The nanobody covered a face of the ribosomal silencing factor RsfS where exposed strands lie between loops and helices. This surface offered open backbone edges for hydrogen bonding, along with aromatic, aliphatic and charged side chains.

Target sequence: MEDTSDKQQQTETNEALVQSLGVYLRDLKAKDVVVLDVRNQCSWSDWFVLATYNSQGHLRGIIDELDVWAVAQDVRLGRPKKKQVNEWMLIDWDNIVIHLFSEKARAYYELEKLWFNAPASVYTLSS

Starting nanobody: EVQLVESGGGLVQPGGSLRLSCAASGVTSSTYAMGWFRQAPGKGREFVATHGKLRYGDRTNYADSVKGRFTISRDNAGNSVYLQMNSLRAEDTAVYYCLFFIQPEGYRGIYNAYWGQGTQVTVSS

Modelled complex:
């Protein structure tokens, strides 16, 4: 009942949390929302959550909503200054790392290919 | 105003070696992670190597295409990253860009990606 049981319960809780985050970002109209399970490929995080924004205003809106969501999860995220425009941003939540890309940056980096063996879940608003 | 300057590219024969360097200036806060990616003519960018979270020690990842041939390293201050490239092949020909994730001033847990202008590596006989 020791560490193995606790780790399995924590993993299942975190999996549900990250899946809800994928849905949340999709509902915020982020494009190409992908959750990568990197537990077996990466030693410094369990989950990468990838999402694409279409404007600086959209990015700020996503960050605002993520801050609200993180408070509900008892986590506080920082916020970049308005003038720090960047095409690829990371939000480090220890075992979850959120990657926010501009459309241009998402196409160029193909981050999923570096971890191509990681199980992936896709959250898109398709017709 | 963070700026990244890559250097060390050039023309080299197959089987040769090059060492790329990238220096970050204007950094006033902590660096989360750094890495290299490359872009061959007419192709998308490809991750080459990453150096992970500095607060947890040195952690590295490599693309399968370069594993065993390329080595990423950094200086102790975390403001410079290097890529030692050995056993170079024609398919390694590309513009190589360094990448830093740097915490914006006054923020925790958020990092912006910065990349440089690139340095050309050409592997040709």
């Amino acid at each position: 009942m020791e560490d193995t049981s606790d780790k399995q319960q924590q993993t299942e809780t975190n999996e549900a949390l990250v899946q809800s985050l994928g849905v949340y970002l999709r509902d915020l109209k982020a494009k190409d929302v992908v959750v990568l399970d990197v537990r077996n490929q990466c030693s410094w995080s369990d989950w990468f959550v990838l999402a694409t924004y279409n404007s600086q205003g959209h990015l700020r809106g996503i960050i605002d909503e993520l801050d609200v969501w993180a408070v509900a999860q008892d986590v506080r995220l920082g916020r970049p200054k308005k003038k720090q425009v960047n095409e690829w941003m990371l939000i480090d939540w220890d075992n979850i790392v959120i990657h926010l890309f501009s459309e241009k940056a998402r196409a160029y980096y193909e981050l999923e290919k570096l971890w191509f063996n990681a199980p992936a879940s896709v959250y898109t608003l398709s017709s | 105003e963070v700026q990244l300057v890559e250097s060390g590219g050039g023309l080299v024969q197959p089987g040769g070696s090059l060492r790329l360097s990238c220096a970050a200036s204007g950094v006033t806060s902590s660096t989360y992670a750094m890495g290299w990616f490359r872009q061959a003519p007419g192709k998308g960018r490809e991750f080459v190597a990453t150096h992970g979270k500095l607060r947890y020690g040195d952690r590295t990842n490599y693309a399968d295409s370069v594993k065993g041939r390329f080595t990423i390293s950094r200086d102790n201050a975390g403001n410079s990253v290097y890529l030692q490239m050995n056993s170079l092949r024609a398919e390694d020909t590309a513009v190589y860009y360094c990448l830093f994730f740097i915490q914006p001033e006054g923020y925790r847990g958020i990092y912006n990606a910065y990349w440089g202008q690139g340095t050309q590596v050409t592997v040709s006989s």

All structures and outcomes here were computed, and none was checked by experiment. Residues are numbered sequentially along each chain, not by an antibody scheme, and edits always refer to the binder.

## Step 1: Y32F, R55K

Together, Y32F in CDR1 and R55K in CDR2 were predicted to be helpful. F32 still lay against target L90 and D92, so those contacts did not need the hydroxyl. Position 55 moved its salt bridge from target D92 to D46, and binder N112 replaced A113 in hydrogen bonding to target N86. Neither edit could be credited alone, and both entered the running best.

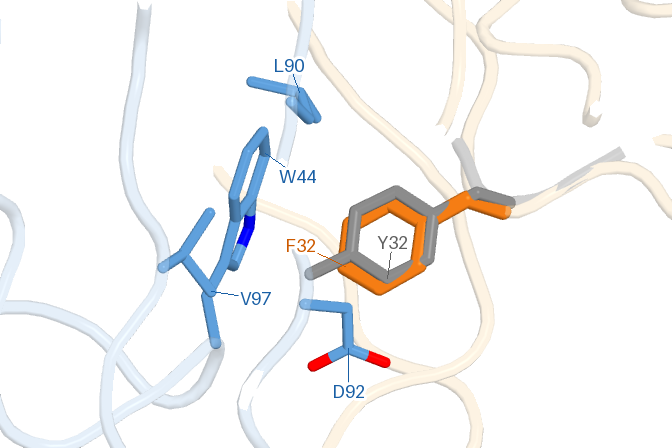
Y32F near target W44, L90, D92 and V97, with the old side chain gray, the new one orange and target residues blue. Only one of the repeated predictions is pictured each time, with dashes for its possible hydrogen bonds; the discussion ignores those that don't recur across predictions.

## Step 2: T50W, K55I

The CDR2 pair T50W and K55I was predicted to be harmless, leaving the running best in place. W50 gave up threonine's hydrogen bond to target W44 but touched both W44 and W88, while I55 lost the salt bridge. Added aromatic packing may have offset the lost polar contacts.

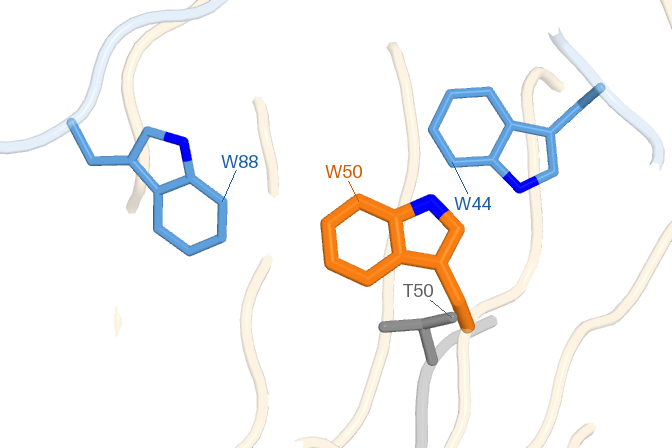
T50W with target W44 and W88.

## Step 3: R108L, Y111L

In CDR3, R108L with Y111L was predicted to be harmful. R108 had sat near the like charge of target R76, while Y111 had bonded backbone to backbone with target L90 and rested against D92. The variant could not be placed reliably, so any relief of repulsion evidently failed to pay for the changes.

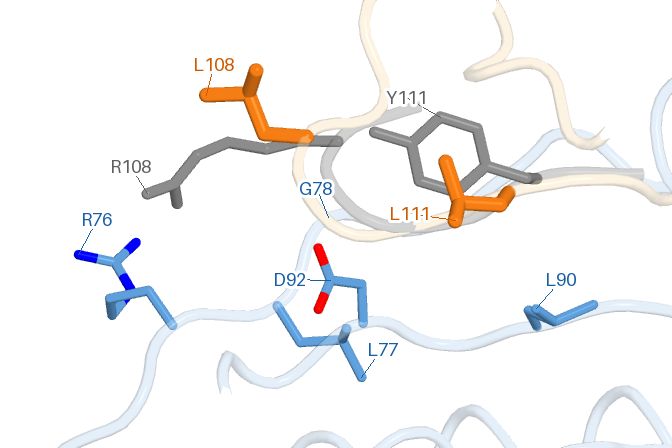
Y111L and R108L with target R76, L77, G78, L90 and D92.

## Step 4: L99S, Y107F

The prediction for L99S and Y107F, both in CDR3, was strongly harmful. L99 had covered target W88, and Y107 had leaned on target P80. With the new pose uncertain, I could only suspect the small, polar serine, a poor partner for an indole, or the missing tyrosine hydroxyl.

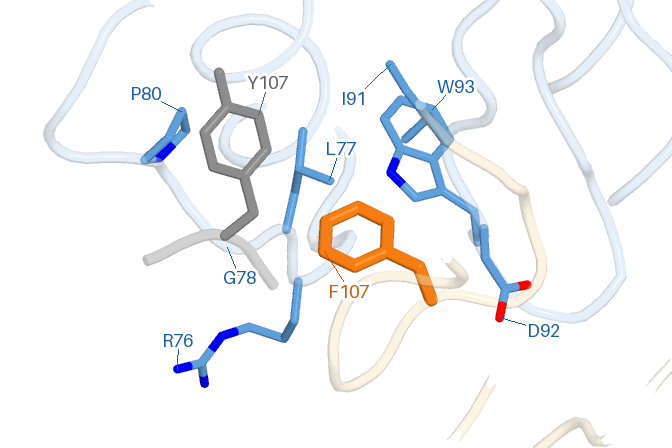
Y107F, laid onto the earlier pose, near target R76, L77, G78, P80 and D92.

## Step 5: Y56H, F101Y

Combining Y56H in CDR2 with F101Y in CDR3 was predicted to be very harmful. Y56 had made no lasting contact, whereas F101 had nestled against target W88 and L90. No dependable pose emerged, but burying a hydroxyl in that hydrophobic patch could have been costly.

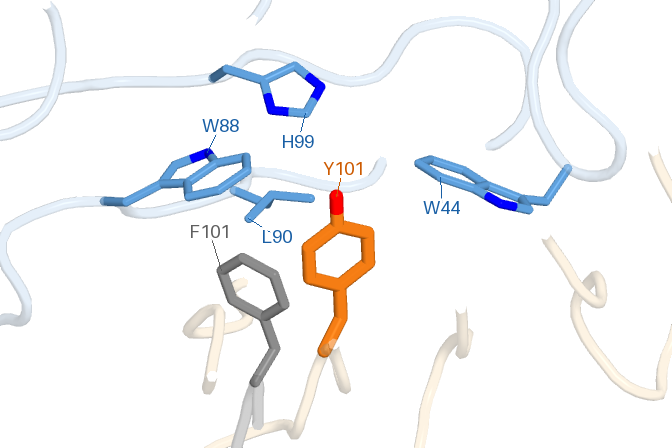
F101Y with target W44, W88, L90 and H99.

## Step 6: K55R, R59H, Y107W

K55R and R59H in CDR2, with Y107W in CDR3, were predicted to be severely harmful, and the pose became uncertain. The old residues had met target D46, S43 and P80, respectively. Arginine merely restored the starting residue, so the shorter histidine or bulkier tryptophan seemed likelier causes.

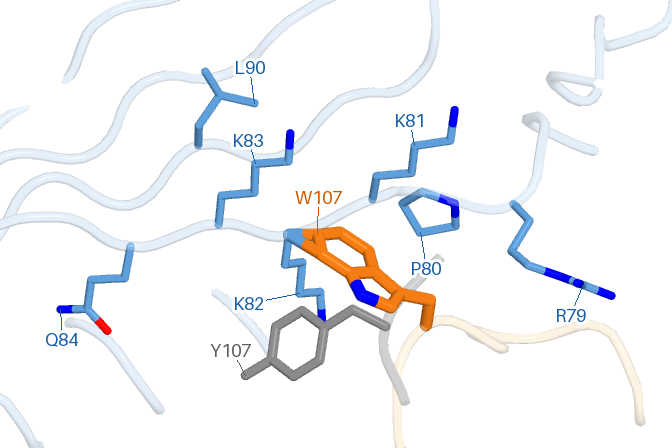
Y107W beside the target stretch from R79 to Q84, and L90.

## Step 7: L54P, Y111R

L54P in CDR2 plus Y111R was predicted to be harmful. L54 had touched target S43 and W44, and proline may have distorted its loop. Arginine might have paired with target D92 where the tyrosine ring had lain, but no trustworthy pose supported that.

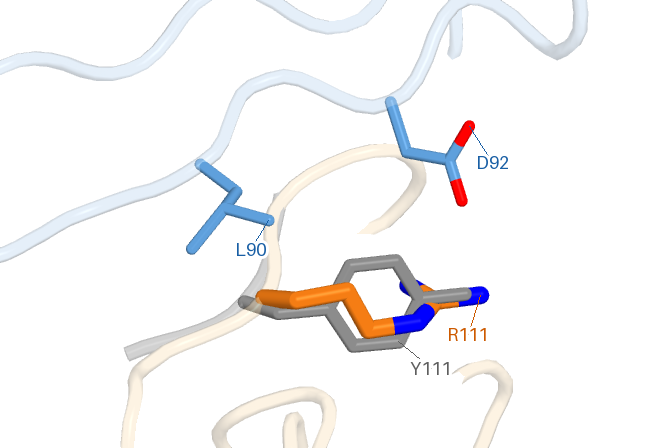
Y111R with target L90 and D92.

## Step 8: R59S, Y111W

For R59S with Y111W, the predicted effect was very harmful, and the binder's placement was unclear. Serine may have been too short to reach target S43 as R59 had. Tryptophan kept position 111 aromatic, but its larger ring may have fitted poorly beside target D92.

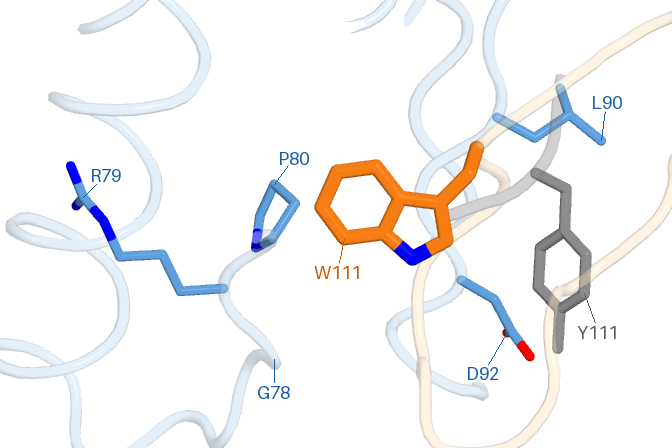
Y111W, laid onto the earlier pose, with target G78, R79, P80, L90 and D92.

## Step 9: K55V, Y111D

Pairing K55V with Y111D was predicted to be strongly harmful. Valine could not keep the salt bridge to target D46, though step 2 had tolerated that loss. Lacking a credible pose, I suspected the aspartate, which replaced a ring with a negative charge near target D92.

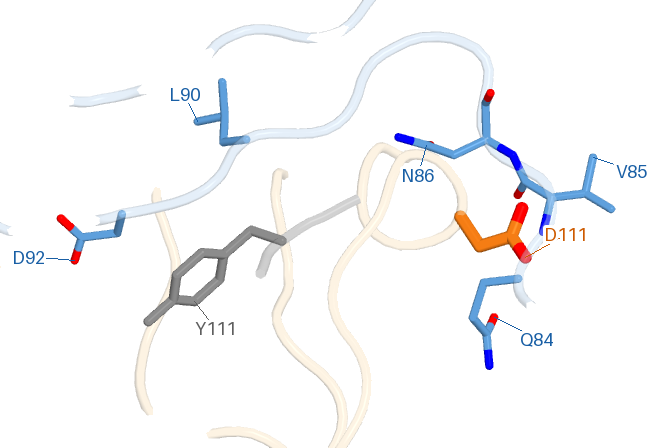
Y111D, laid onto the earlier pose, with target Q84, V85, N86, L90 and D92.

## Step 10: L54K, K55R

The neighboring edits L54K and K55R were predicted to be harmless and were not kept. K54 let go of target S43 and W44, while R55 exchanged target D46 for salt bridges with D92 and D94. This acidic patch apparently accommodated a positive charge in more than one way.

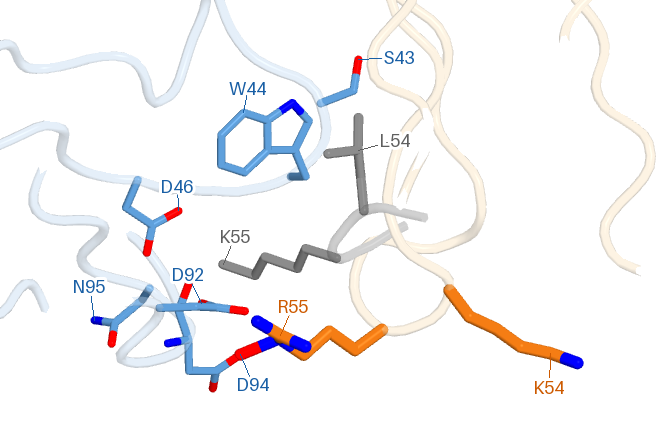
K55R and L54K with target S43, W44, D46, D92, D94 and N95.

## Step 11: F32S, Y111F

F32S alongside Y111F was predicted to be highly harmful, with no convincing pose. Both original rings had rested against target D92, and F32 had also covered target L90. Losing that cover could explain the result, although the hydroxyl of Y111 may have mattered too.

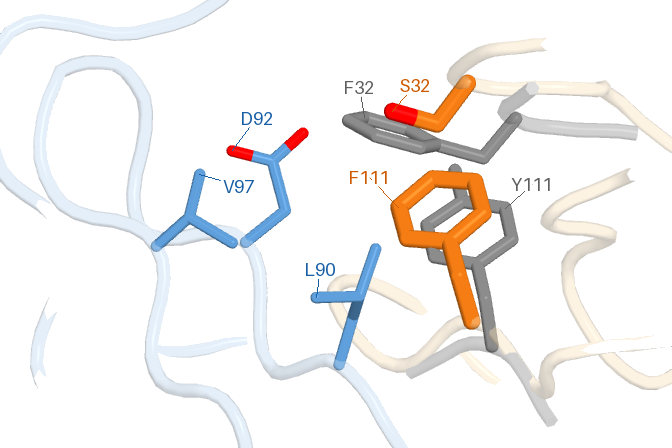
Y111F and F32S with target L90, D92 and V97.

## Step 12: L54T, L99G

L54T with L99G was also predicted to be very harmful, leaving the pose unresolved. Position 54 had already surrendered its contacts with target S43 and W44 without net cost in step 10. That pointed toward glycine, which left no side chain at 99 to cover target W88.

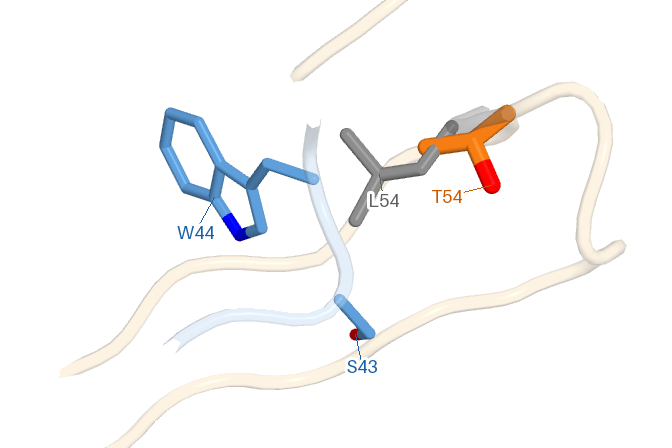
L54T, laid onto the earlier pose, with target S43 and W44.

## Step 13: F32S, A113P

The combination of F32S and the CDR3 edit A113P was predicted to be harmful. A113 had touched target W88 and bonded to its backbone, a pairing that proline, lacking an amide hydrogen, could disrupt. Serine again removed the ring beside target L90 and D92. No reliable pose separated these explanations.

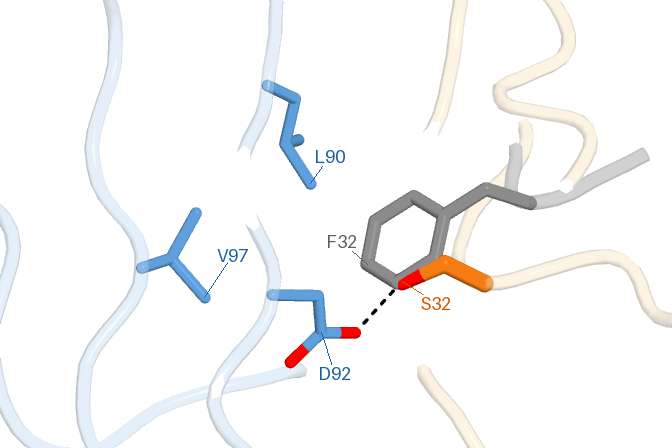
F32S with target L90, D92 and V97.

## Step 14: K55R, G109H

K55R with G109H in CDR3 came out harmless in the prediction, so the running best stood. H109 kept glycine's backbone bond to target D92, added a bond to that same backbone, and reached target V75 and W93. R55 again paired with target D92 and D94. There was evidently room for a ring at 109, though the contacts did not explain why nothing was gained.

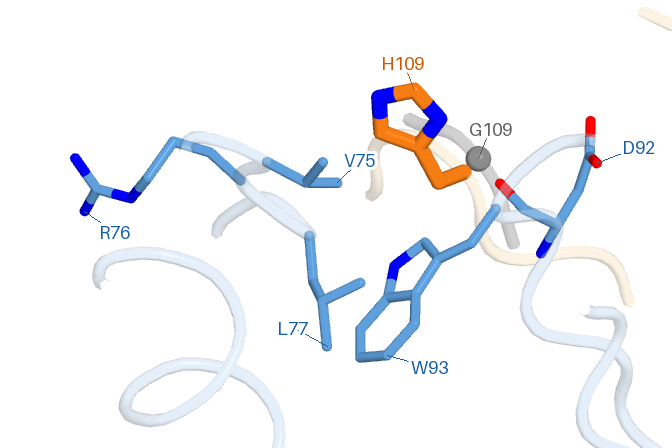
G109H with target V75, R76, L77, D92 and W93.

## Step 15: A33L, L54R, G109Y

A33L in CDR1, L54R and G109Y were together predicted to be helpful, and all were carried forward. L33 reached target W44, which alanine had not held. The binder's new Y109 lay against target V75 and L77 while keeping the backbone bond to D92. R54 only grazed target S43, and binder F32 slipped off target L90 and D92. Added hydrophobic contact plausibly outweighed these losses, though no edit was isolated.

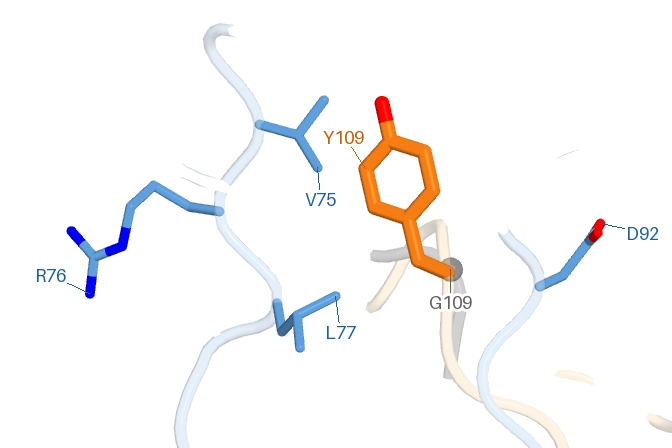
G109Y with target V75, R76, L77 and D92.

## Step 16: G52I, N112Y

Added to that running best, G52I in CDR2 and N112Y in CDR3 were predicted to be helpful, and both were kept. I52 traded glycine's backbone bond to target S43 for packing against W44. Y112 gave up asparagine's bonds to the target backbone at Q84 and N86, instead lying along those residues and M89. The pose shifted, returning binder F32 to target L90 and D92 and bringing it against W44. Either larger side chain, or the shift itself, may have supplied the gain.

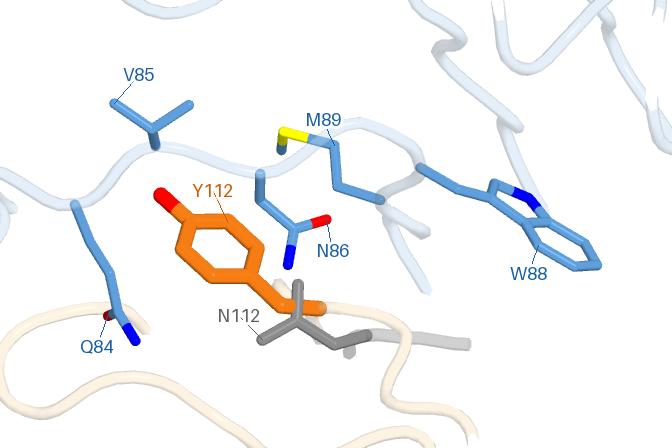
N112Y with target Q84, V85, N86, W88 and M89.

## What this target wants

The best design overall carried Y32F, A33L, G52I, L54R, R55K, G109Y and N112Y. It was predicted to be far better than the start, with moderate confidence in its interface.

Final nanobody: EVQLVESGGGLVQPGGSLRLSCAASGVTSSTFLMGWFRQAPGKGREFVATHIKRKYGDRTNYADSVKGRFTISRDNAGNSVYLQMNSLRAEDTAVYYCLFFIQPEGYRYIYYAYWGQGTQVTVSS

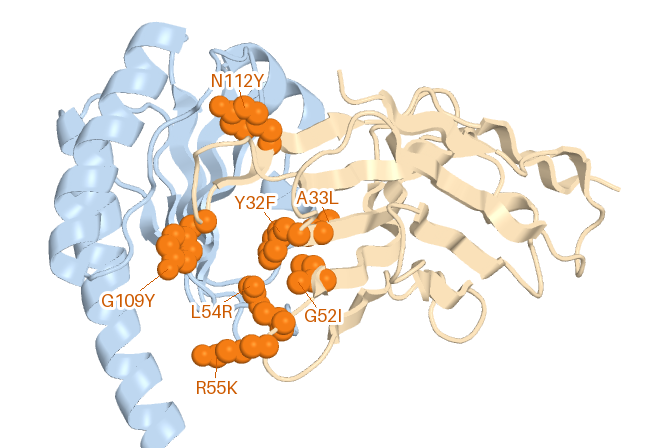
The final complex, with the target pale blue, the binder pale orange and side chains that differ from the start as orange spheres.

The predictions favored a CDR3 whose backbone paired with the target strand, with binder Y109, Y111 and A113 bonding to target D92, L90 and W88. They also favored hydrophobic cover, with binder L99 and F101 over target W88, and binder F32, L33 and I52 around target W44.

Tyrosines suited the flanks. Binder Y107 lay by target P80 and hydrogen bonded to R60, Y109 met target V75, L77 and W93, and Y112 met target Q84 and M89. In CDR2, R54 ended up supplying the positive charge for target D92 and D94, R59 held target S43, and position 55 tolerated several side chains.

The predictions argued against small residues at binder positions 32 and 99, a hydroxyl at 101, proline at 54 or 113, and the tested replacements of R59, Y107 and Y111. Each came with other edits, so these remain cautions inferred from combinations.